The target is a DUF1573 domain-containing protein from Flavobacteriales, and the sequence shown may be just one domain of it. Its site is mostly loops, where prolines and aliphatic side chains lie among lysines and glutamates. The binder is a nanobody, numbered sequentially along its chain rather than by an antibody scheme. No experiment backs what follows: structures and outcomes alike are computed.

Target sequence: MKNKLWLGIIALTLFSCEEKKESVKEETKEVAQQEQQNLEQAPVKEPIFSPIRRQEKLIKEAQEKPLTNLVISENHFDFKDIKQGETVEHQFEFTNSGKKPLIISAVKPGCGCTISEYTQEPILPGKKGFVTLKFNAMNFQGMVRKSAEVYANVEQLPIVLTFSANVIPQKK

Starting nanobody: QVQLQESGGGLVQAGGSLRLSCAASGSISDFDFAGWYRQAPGKQREFVAISWGNYTDYAGSVKGRFTISRDNAKNTVYLQMNSLEPEDTAVYYCNVFDGTSNYWGQGTQVTVSA

A model of the two together, with the target as the first chain:
Amino acid sequence: MKNKLWLGIIALTLFSCEEKKESVKEETKEVAQQEQQNLEQAPVKEPIFSPIRRQEKLIKEAQEKPLTNLVISENHFDFKDIKQGETVEHQFEFTNSGKKPLIISAVKPGCGCTISEYTQEPILPGKKGFVTLKFNAMNFQGMVRKSAEVYANVEQLPIVLTFSANVIPQKK
Amino acid sequence: QVQLQESGGGLVQAGGSLRLSCAASGSISDFDFAGWYRQAPGKQREFVAISWGNYTDYAGSVKGRFTISRDNAKNTVYLQMNSLEPEDTAVYYCNVFDGTSNYWGQGTQVTVSA
């Protein structure tokens, strides 16, 4: 109970930079139906903005389904040096190590990530699913580190995926 | 050893309905979960519907038109398919999980004519 509250507070400070609001909302079709009631359910007056309330709602909705377990082969990928203007992507693999269907209910990319692709169907026990993150380096230079949050019917949420790159400026 | 037998496929006019059945035999007494998948010619097998406990989930393309259900007394899983479209034409496969292993049926052809 209290550990989930800590993750919510930490996530708020990590999301101070906002990218286009639309992409974050539109990738979570089940979450959108429940979001309108999020703020009214806070039992204590917190100075917490909508990102923490949205995260708590995503966790609750993901965990309403019977829980399973997953194994992730990697949670960080280093693109190393990339050219400014490049678009790079990386696929993170999950294995359902439990005995219930694994449902990825939402993927929330952070600032600088583009729309991700992820396994929409249930991932059966022993089977693999994927989350693909894209990064367009057009408006960046130097070292970057970006993240995405994955929500599924597992106990520890969010699942945080990260990548890093060194964006080499290009002259026109 | 669990065996699955699908039935109820056939030819139907667009807008029509079919009900698929999947009867399980052998040592399976309860399903942890059961589902339906389909494969059109030249395409990969895709998810249609899944049921586990009191929960269901559907592919976006079939939500509101298809309903998965089961009859535990008959050890049978159903897929009610309404408002069928030509794009629903495929071989439909039943899947069940008994807590240890996944089992797949042989498939039943569904053809939806314009």
């Amino acid at each position: 109970m209290k550990n989930k509250l800590w993750l919510g507070i930490i996530a708020l400070t990590l999301f101070s930079c906002e990218e286009k609001k639309e992409s974050v909302k539109e990738e979570t079709k089940e979450v959108a139906q429940q979001e309108q009631q999020n703020l009214e359910q806070a039992p204590v007056k917190e100075p917490i903005f909508s990102p923490i309330r949205r995260q708590e709602k995503l966790i609750k909705e993901a965990q309403e389904k019977p829980l399973t377990n997953l194994v992730i082969s990697e949670n960080h990928f280093d693109f190393k040096d990339i050219k400014q203007g490049e678009t790079v992507e990386h696929q993170f693999e999950f294995t359902n190590s439990g005995k219930k269907p694994l449902i990825i209910s939402a993927v929330k990319p952070g600032c600088g990530c583009t729309i991700s692709e992820y396994t929409q169907e249930p991932i059966l026990p022993g089977k693999k699913g994927f989350v693909t993150l894209k990064f367009n380096a057009m408006n960046f230079q130097g070292m970057v580190r970006k993240s995405a949050e994955v929500y599924a019917n597992v106990e520890q949420l969010p699942i945080v995926l990260t990548f890093s790159a060194n964006v080499i400026p290009q002259k026109k | 050893q669990v065996q699955l037998q699908e039935s109820g496929g056939g030819l139907v006019q667009a807008g029509g309905s079919l009900r698929l059945s999947c009867a399980a035999s052998g040592s399976i007494s309860d399903f942890d979960f059961a589902g339906w998948y389909r494969q059109a010619p030249g395409k990969q097998r895709e998810f249609v519907a899944i049921s586990w406990g009191n929960y269901t989930d559907y592919a976006g393309s079939v939500k509101g038109r298809f309903t998965i259900s089961r009859d535990n007394a008959k050890n049978t899983v159903y897929l009610q398919m309404n408002s069928l479209e030509p794009e629903d034409t495929a071989v439909y496969y039943c899947n069940v999980f008994d807590g240890t292993s996944n089992y797949w049926g042989q498939g039943t052809q569904v053809t939806v004519s314009a």

At the start, the binder's CDR1 reaches target Lys100, Pro101, Leu124 and Pro125. CDR2 covers target Glu64 at the end of a helix, along with Lys65, Pro66, Pro101, Ile103 and Pro122. CDR3 meets target Lys99 and Pro125, and framework Phe47 lies against target Glu121 and Pro122. Each step edits the working design, the best so far, and is compared with it.

Is F33N bad news for predicted binding? No, it is good news, and the edit is carried forward. In the binder's CDR1, Phe33 touches target Pro101, Leu124 and Pro125, while the smaller, polar Asn33 keeps only Pro101. Elsewhere, binder Tyr37 gains target Leu124, binder Asp57 gains target Pro122, and binder Asn102 forms a hydrogen bond to the backbone of target Pro125. Removing the ring may let these neighbours settle closer.

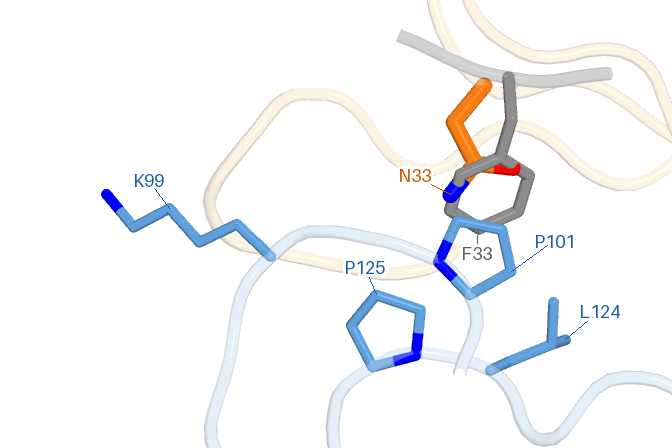
F33N is shown near target Lys99, Pro101, Leu124 and Pro125, with the old side chain in gray, the new one in orange and target residues in blue. Only one of the repeated predictions is pictured each time, with dashes for its possible hydrogen bonds; the text counts only contacts that most of the models share.

Does N33I improve predicted binding, or is it a liability? It improves it, and Ile33 enters the working design. Where Asn33 meets only target Pro101, isoleucine also reaches Lys100 and Pro125. Binder Gly99 gains a backbone hydrogen bond to target Lys99, although binder Tyr37 and Trp104 lose touch with target Leu124. A compact, branched hydrocarbon probably suits the proline rings and the lysine's nonpolar stem better than an amide does.

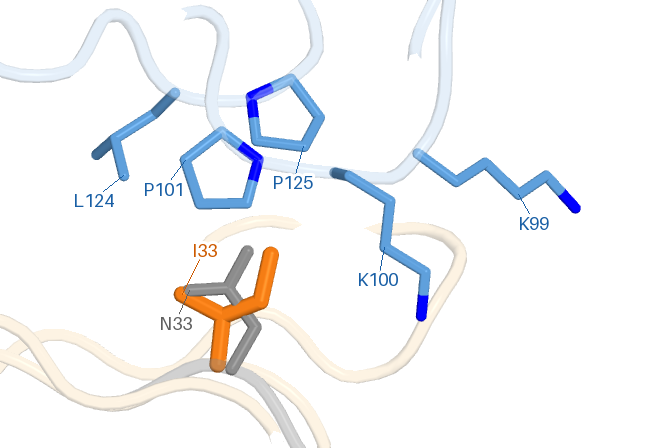
N33I is shown with target Lys99, Lys100, Pro101, Leu124 and Pro125.

Does I50W make for a better or a worse predicted binder? A far worse one, so Ile50 stays. This CDR2 residue rests against target Pro101 and Pro122. With tryptophan, no reliable binding arrangement emerges, so there are no new contacts to read. The large indole may not fit the space beside the two prolines.

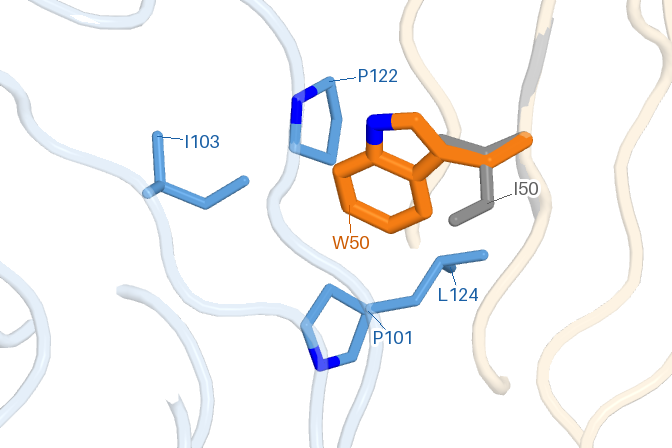
I50W is overlaid on the earlier design's pose, beside target Pro101, Ile103, Pro122 and Leu124.

Compare the W52L variant with the working design: which is predicted to bind more tightly? The working design, by a wide margin. Trp52 in the binder's CDR2 spans target Lys65 and Pro101, whereas the leucine variant cannot be placed with confidence. Leucine is hydrophobic too, which suggests that the broad, flat face of tryptophan matters here.

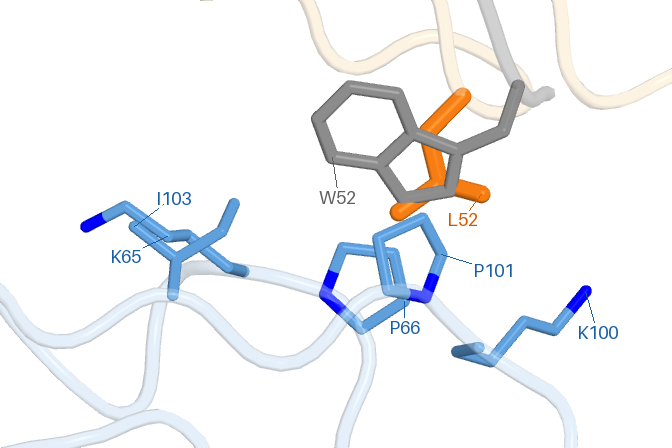
W52L is shown with target Lys65, Pro66, Lys100, Pro101 and Ile103.

True or false: the I50E+Y55D variant is predicted to bind less tightly than the working design. True, far less tightly, and both edits are dropped. In CDR2, Ile50 covers target Pro101 and Pro122, while Tyr55 lies against target Lys65 and Pro66 and hydrogen-bonds to the backbone of Glu64. The variant has no dependable pose. Carboxylates are plausibly poor partners for proline rings, but the blame cannot be divided between the edits.

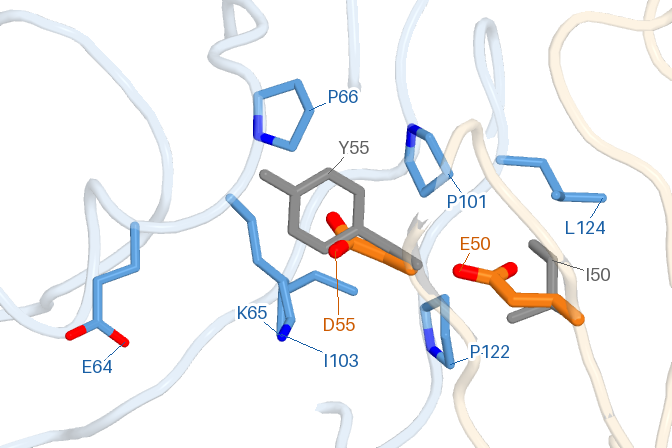
I50E+Y55D is overlaid on the earlier design's pose, near target Glu64, Lys65, Pro66, Pro101 and Pro122.

Is Y55F bad news for predicted binding? It is neither good nor bad, and the working design keeps Tyr55. Phenylalanine preserves the contacts with target Lys65 and Pro66 but, lacking a hydroxyl, gives up the hydrogen bond to the Glu64 backbone. That bond appears to add little, and the ring alone seems sufficient.

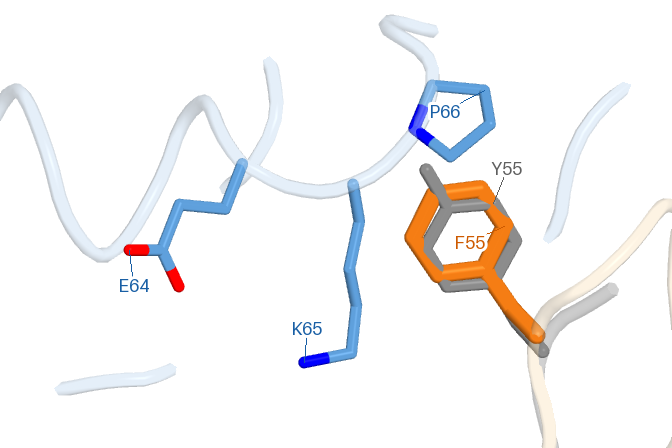
Y55F is shown with target Glu64, Lys65 and Pro66.

Does F97V+N102R help predicted binding, or is it a liability? It is a large liability, and neither CDR3 edit is kept. Binder Phe97 touches target Lys99 and Pro125, but valine touches Leu124 instead. Binder Arg102 retains the hydrogen bond that Asn102 makes to the target's Pro125 backbone, yet it presses a positive charge against target Lys127. Binder Ile33 also loses target Lys100, and binder Gly99 loses its bond to target Lys99. The missing ring, charge repulsion or both could be responsible.

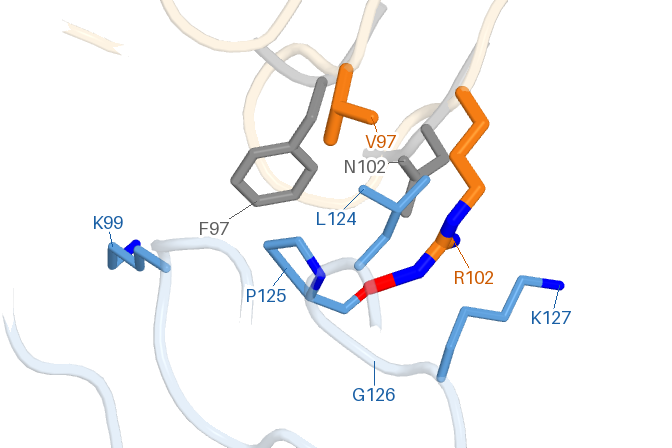
F97V+N102R is shown with target Lys99, Leu124, Pro125 and Lys127.

Would I33Y give a better or a worse predicted binder? A much worse one, so Ile33 remains. Isoleucine fits against target Lys100, Pro101 and Pro125, while tyrosine leaves the model without a trustworthy placement. Phenylalanine also trails both asparagine and isoleucine here, so this part of CDR1 seems to have too little room for an aromatic ring.

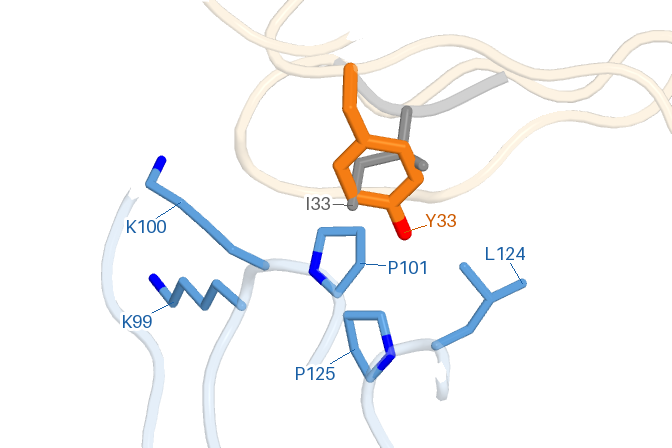
I33Y is shown with target Lys99, Lys100, Pro101, Leu124 and Pro125.

Which is expected to bind more tightly, the G99S variant or the working design? The working design, which therefore keeps its glycine. Gly99 in the binder's CDR3 makes a backbone hydrogen bond to target Lys99, whereas serine only grazes target Lys100 and the pose shifts. Binder Tyr37 gains target Leu124, and binder Phe97 gains target Lys100 and Pro101. However, binder Ile33 loses target Pro125, and binder Tyr55 loses both target Pro66 and its bond to Glu64. Glycine may allow a close approach or a backbone shape that even a small side chain disturbs.

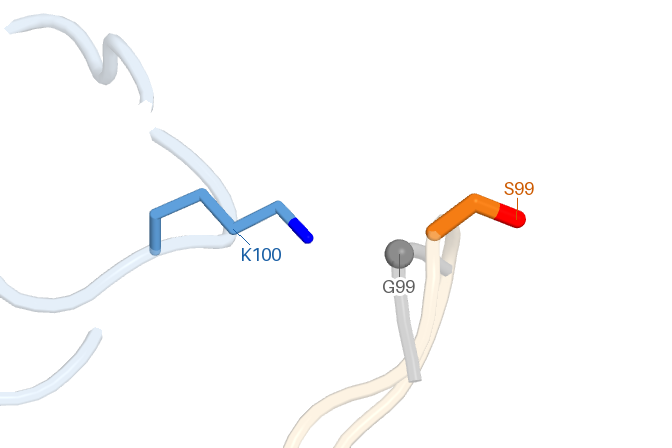
G99S is shown near target Lys100, with the old binder overlaid on the new pose.

True or false: N102A weakens predicted binding relative to the working design. True, and greatly, so Asn102 is retained. This CDR3 asparagine hydrogen-bonds to the backbone of target Pro125, while alanine makes no lasting contact. Binder Ile33 also loses target Lys100, and binder Phe97 and Gly99 both lose target Lys99. The bond probably helps hold CDR3 in place, although the arginine variant keeps it and still fares badly, so it is no guarantee by itself.

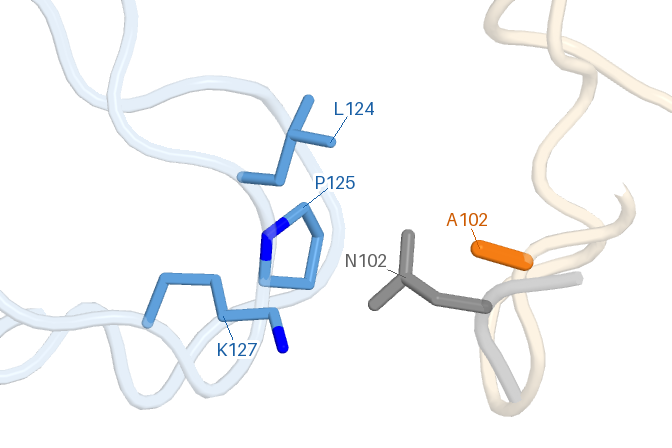
N102A is shown with target Leu124, Pro125 and Lys127.

Is D32H bad news for predicted binding? No, the two designs come out about level, and Asp32 stays. In CDR1, this aspartate forms a salt bridge with target Lys100. Histidine has no persistent contact, and binder Tyr55 also loses its hydrogen bond to target Glu64. The bridge seems dispensable, perhaps because water competes well for both charges.

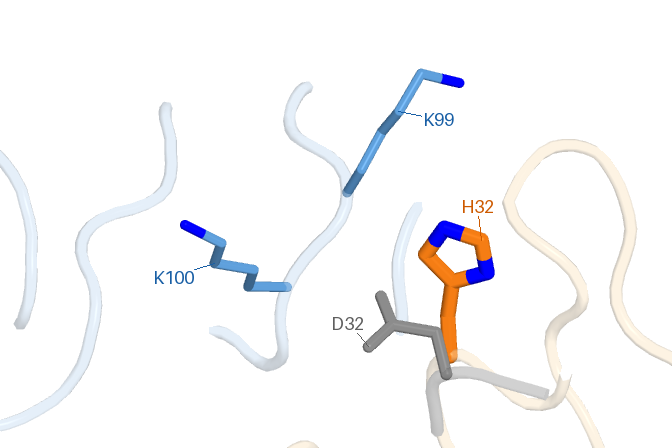
D32H is shown with target Lys99 and Lys100.

Does W52A improve predicted binding, or is it a liability? It is a severe liability and is not kept. A methyl group replaces the indole that lies across target Lys65 and Pro101, and no convincing pose remains. As with leucine, a smaller side chain apparently cannot cover this surface.

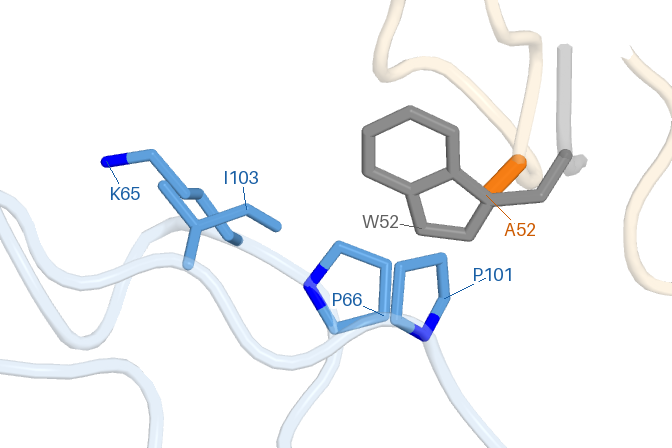
W52A is shown with target Lys65, Pro66, Pro101 and Ile103.

Does W52I+F97W yield a better or a worse predicted binder? A far worse one, leaving the working design unchanged. The edits replace binder Trp52, against target Lys65 and Pro101, and binder Phe97, against target Lys99 and Pro125. The variant cannot be positioned reliably. The earlier results at position 52 suggest that losing its tryptophan could be enough, so this step says little about Trp97.

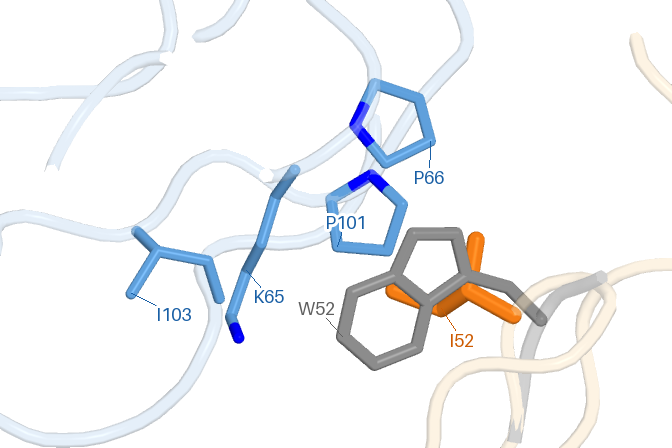
W52I is overlaid on the earlier design's pose, beside target Lys65, Pro66, Pro101 and Ile103.

Set the I50Y+N102Y variant beside the working design: which is modelled as the tighter binder? The working design, by far, and it keeps both residues. Binder Ile50 contacts target Pro101 and Pro122, and binder Asn102 bonds to the backbone of target Pro125. With two tyrosines, the placement is too uncertain to interpret. Crowding at position 50 would echo the tryptophan result, but disturbing Asn102 could matter just as much.

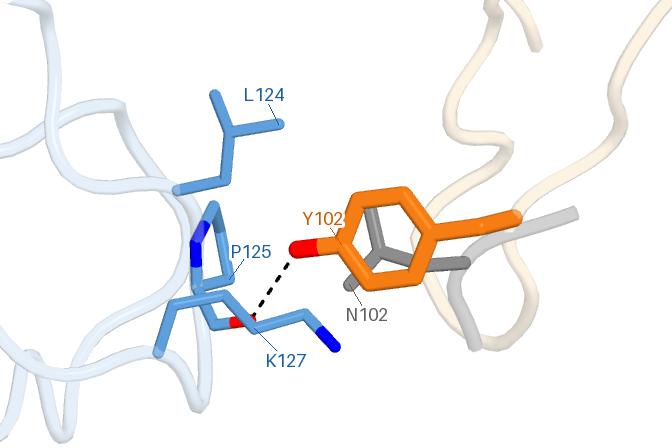
N102Y is shown with target Leu124, Pro125 and Lys127.

True or false: the F97W+G99A variant is expected to bind less tightly than the working design. True, much less tightly, and neither edit goes forward. Binder Phe97 lies against target Lys99 and Pro125, and binder Gly99 bonds to that same lysine through its backbone. Enlarging both leaves no credible pose. This part of CDR3 may have little spare room, as the serine result hints, though the two effects cannot be separated.

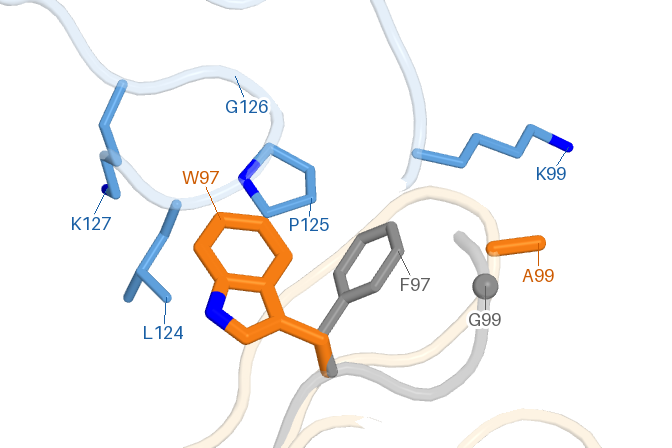
F97W+G99A is overlaid on the earlier design's pose, near target Lys99, Leu124, Pro125 and Lys127.

Is G53D+T100E bad news for predicted binding? No, it is good news, and both edits join the working design. Neither binder Gly53 in CDR2 nor binder Thr100 in CDR3 has a regular contact with the target. Asp53 now forms a salt bridge with target Lys100, while Glu100 still makes no lasting contact. The bridge is a plausible source of the gain, and added negative charge may suit the site's lysines generally, but neither edit is tested alone.

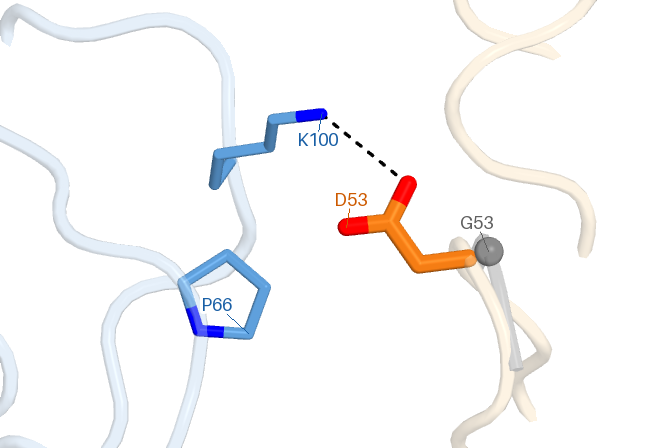
G53D is shown with target Pro66 and Lys100.

The best design overall carries F33I+G53D+T100E. Its predicted binding is far better than that of the start, though the modelled interface is only moderately confident.

Final nanobody: QVQLQESGGGLVQAGGSLRLSCAASGSISDFDIAGWYRQAPGKQREFVAISWDNYTDYAGSVKGRFTISRDNAKNTVYLQMNSLEPEDTAVYYCNVFDGESNYWGQGTQVTVSA

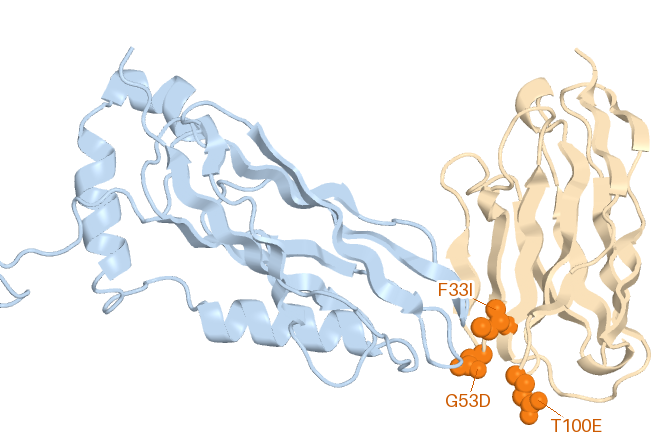
The whole final complex is shown with the target in pale blue, the binder in pale orange and the side chains that differ from the start as orange spheres.

The predictions favor a binder that covers the target's prolines and lysine stems with nonpolar side chains of the right size. That means compact isoleucines at binder positions 33 and 50, around target Pro101, and a broad tryptophan at 52, across target Lys65, Pro101 and Ile103. At 55, either tyrosine or phenylalanine serves against target Lys65 and Pro66. Framework Tyr37 and Phe47, left untested, add contacts along target Glu121, Pro122 and Leu124.

In CDR3, the predictions favor glycine at 99 and asparagine at 102 for their hydrogen bonds to target Lys99 and Pro125. Phe97 is prudent to keep, although it is never changed alone. Acidic residues at binder positions 53 and 100 are favored as a pair, with Asp53 meeting target Lys100, while Asp32 appears replaceable.

The changes to avoid are aromatic bulk at 33 or 50, a smaller side chain at 52, a side chain added at 99 and loss of the hydrogen bond at 102. On the weaker evidence of paired edits, carboxylates facing the prolines and positive charge beside target Lys127 also look unfavorable.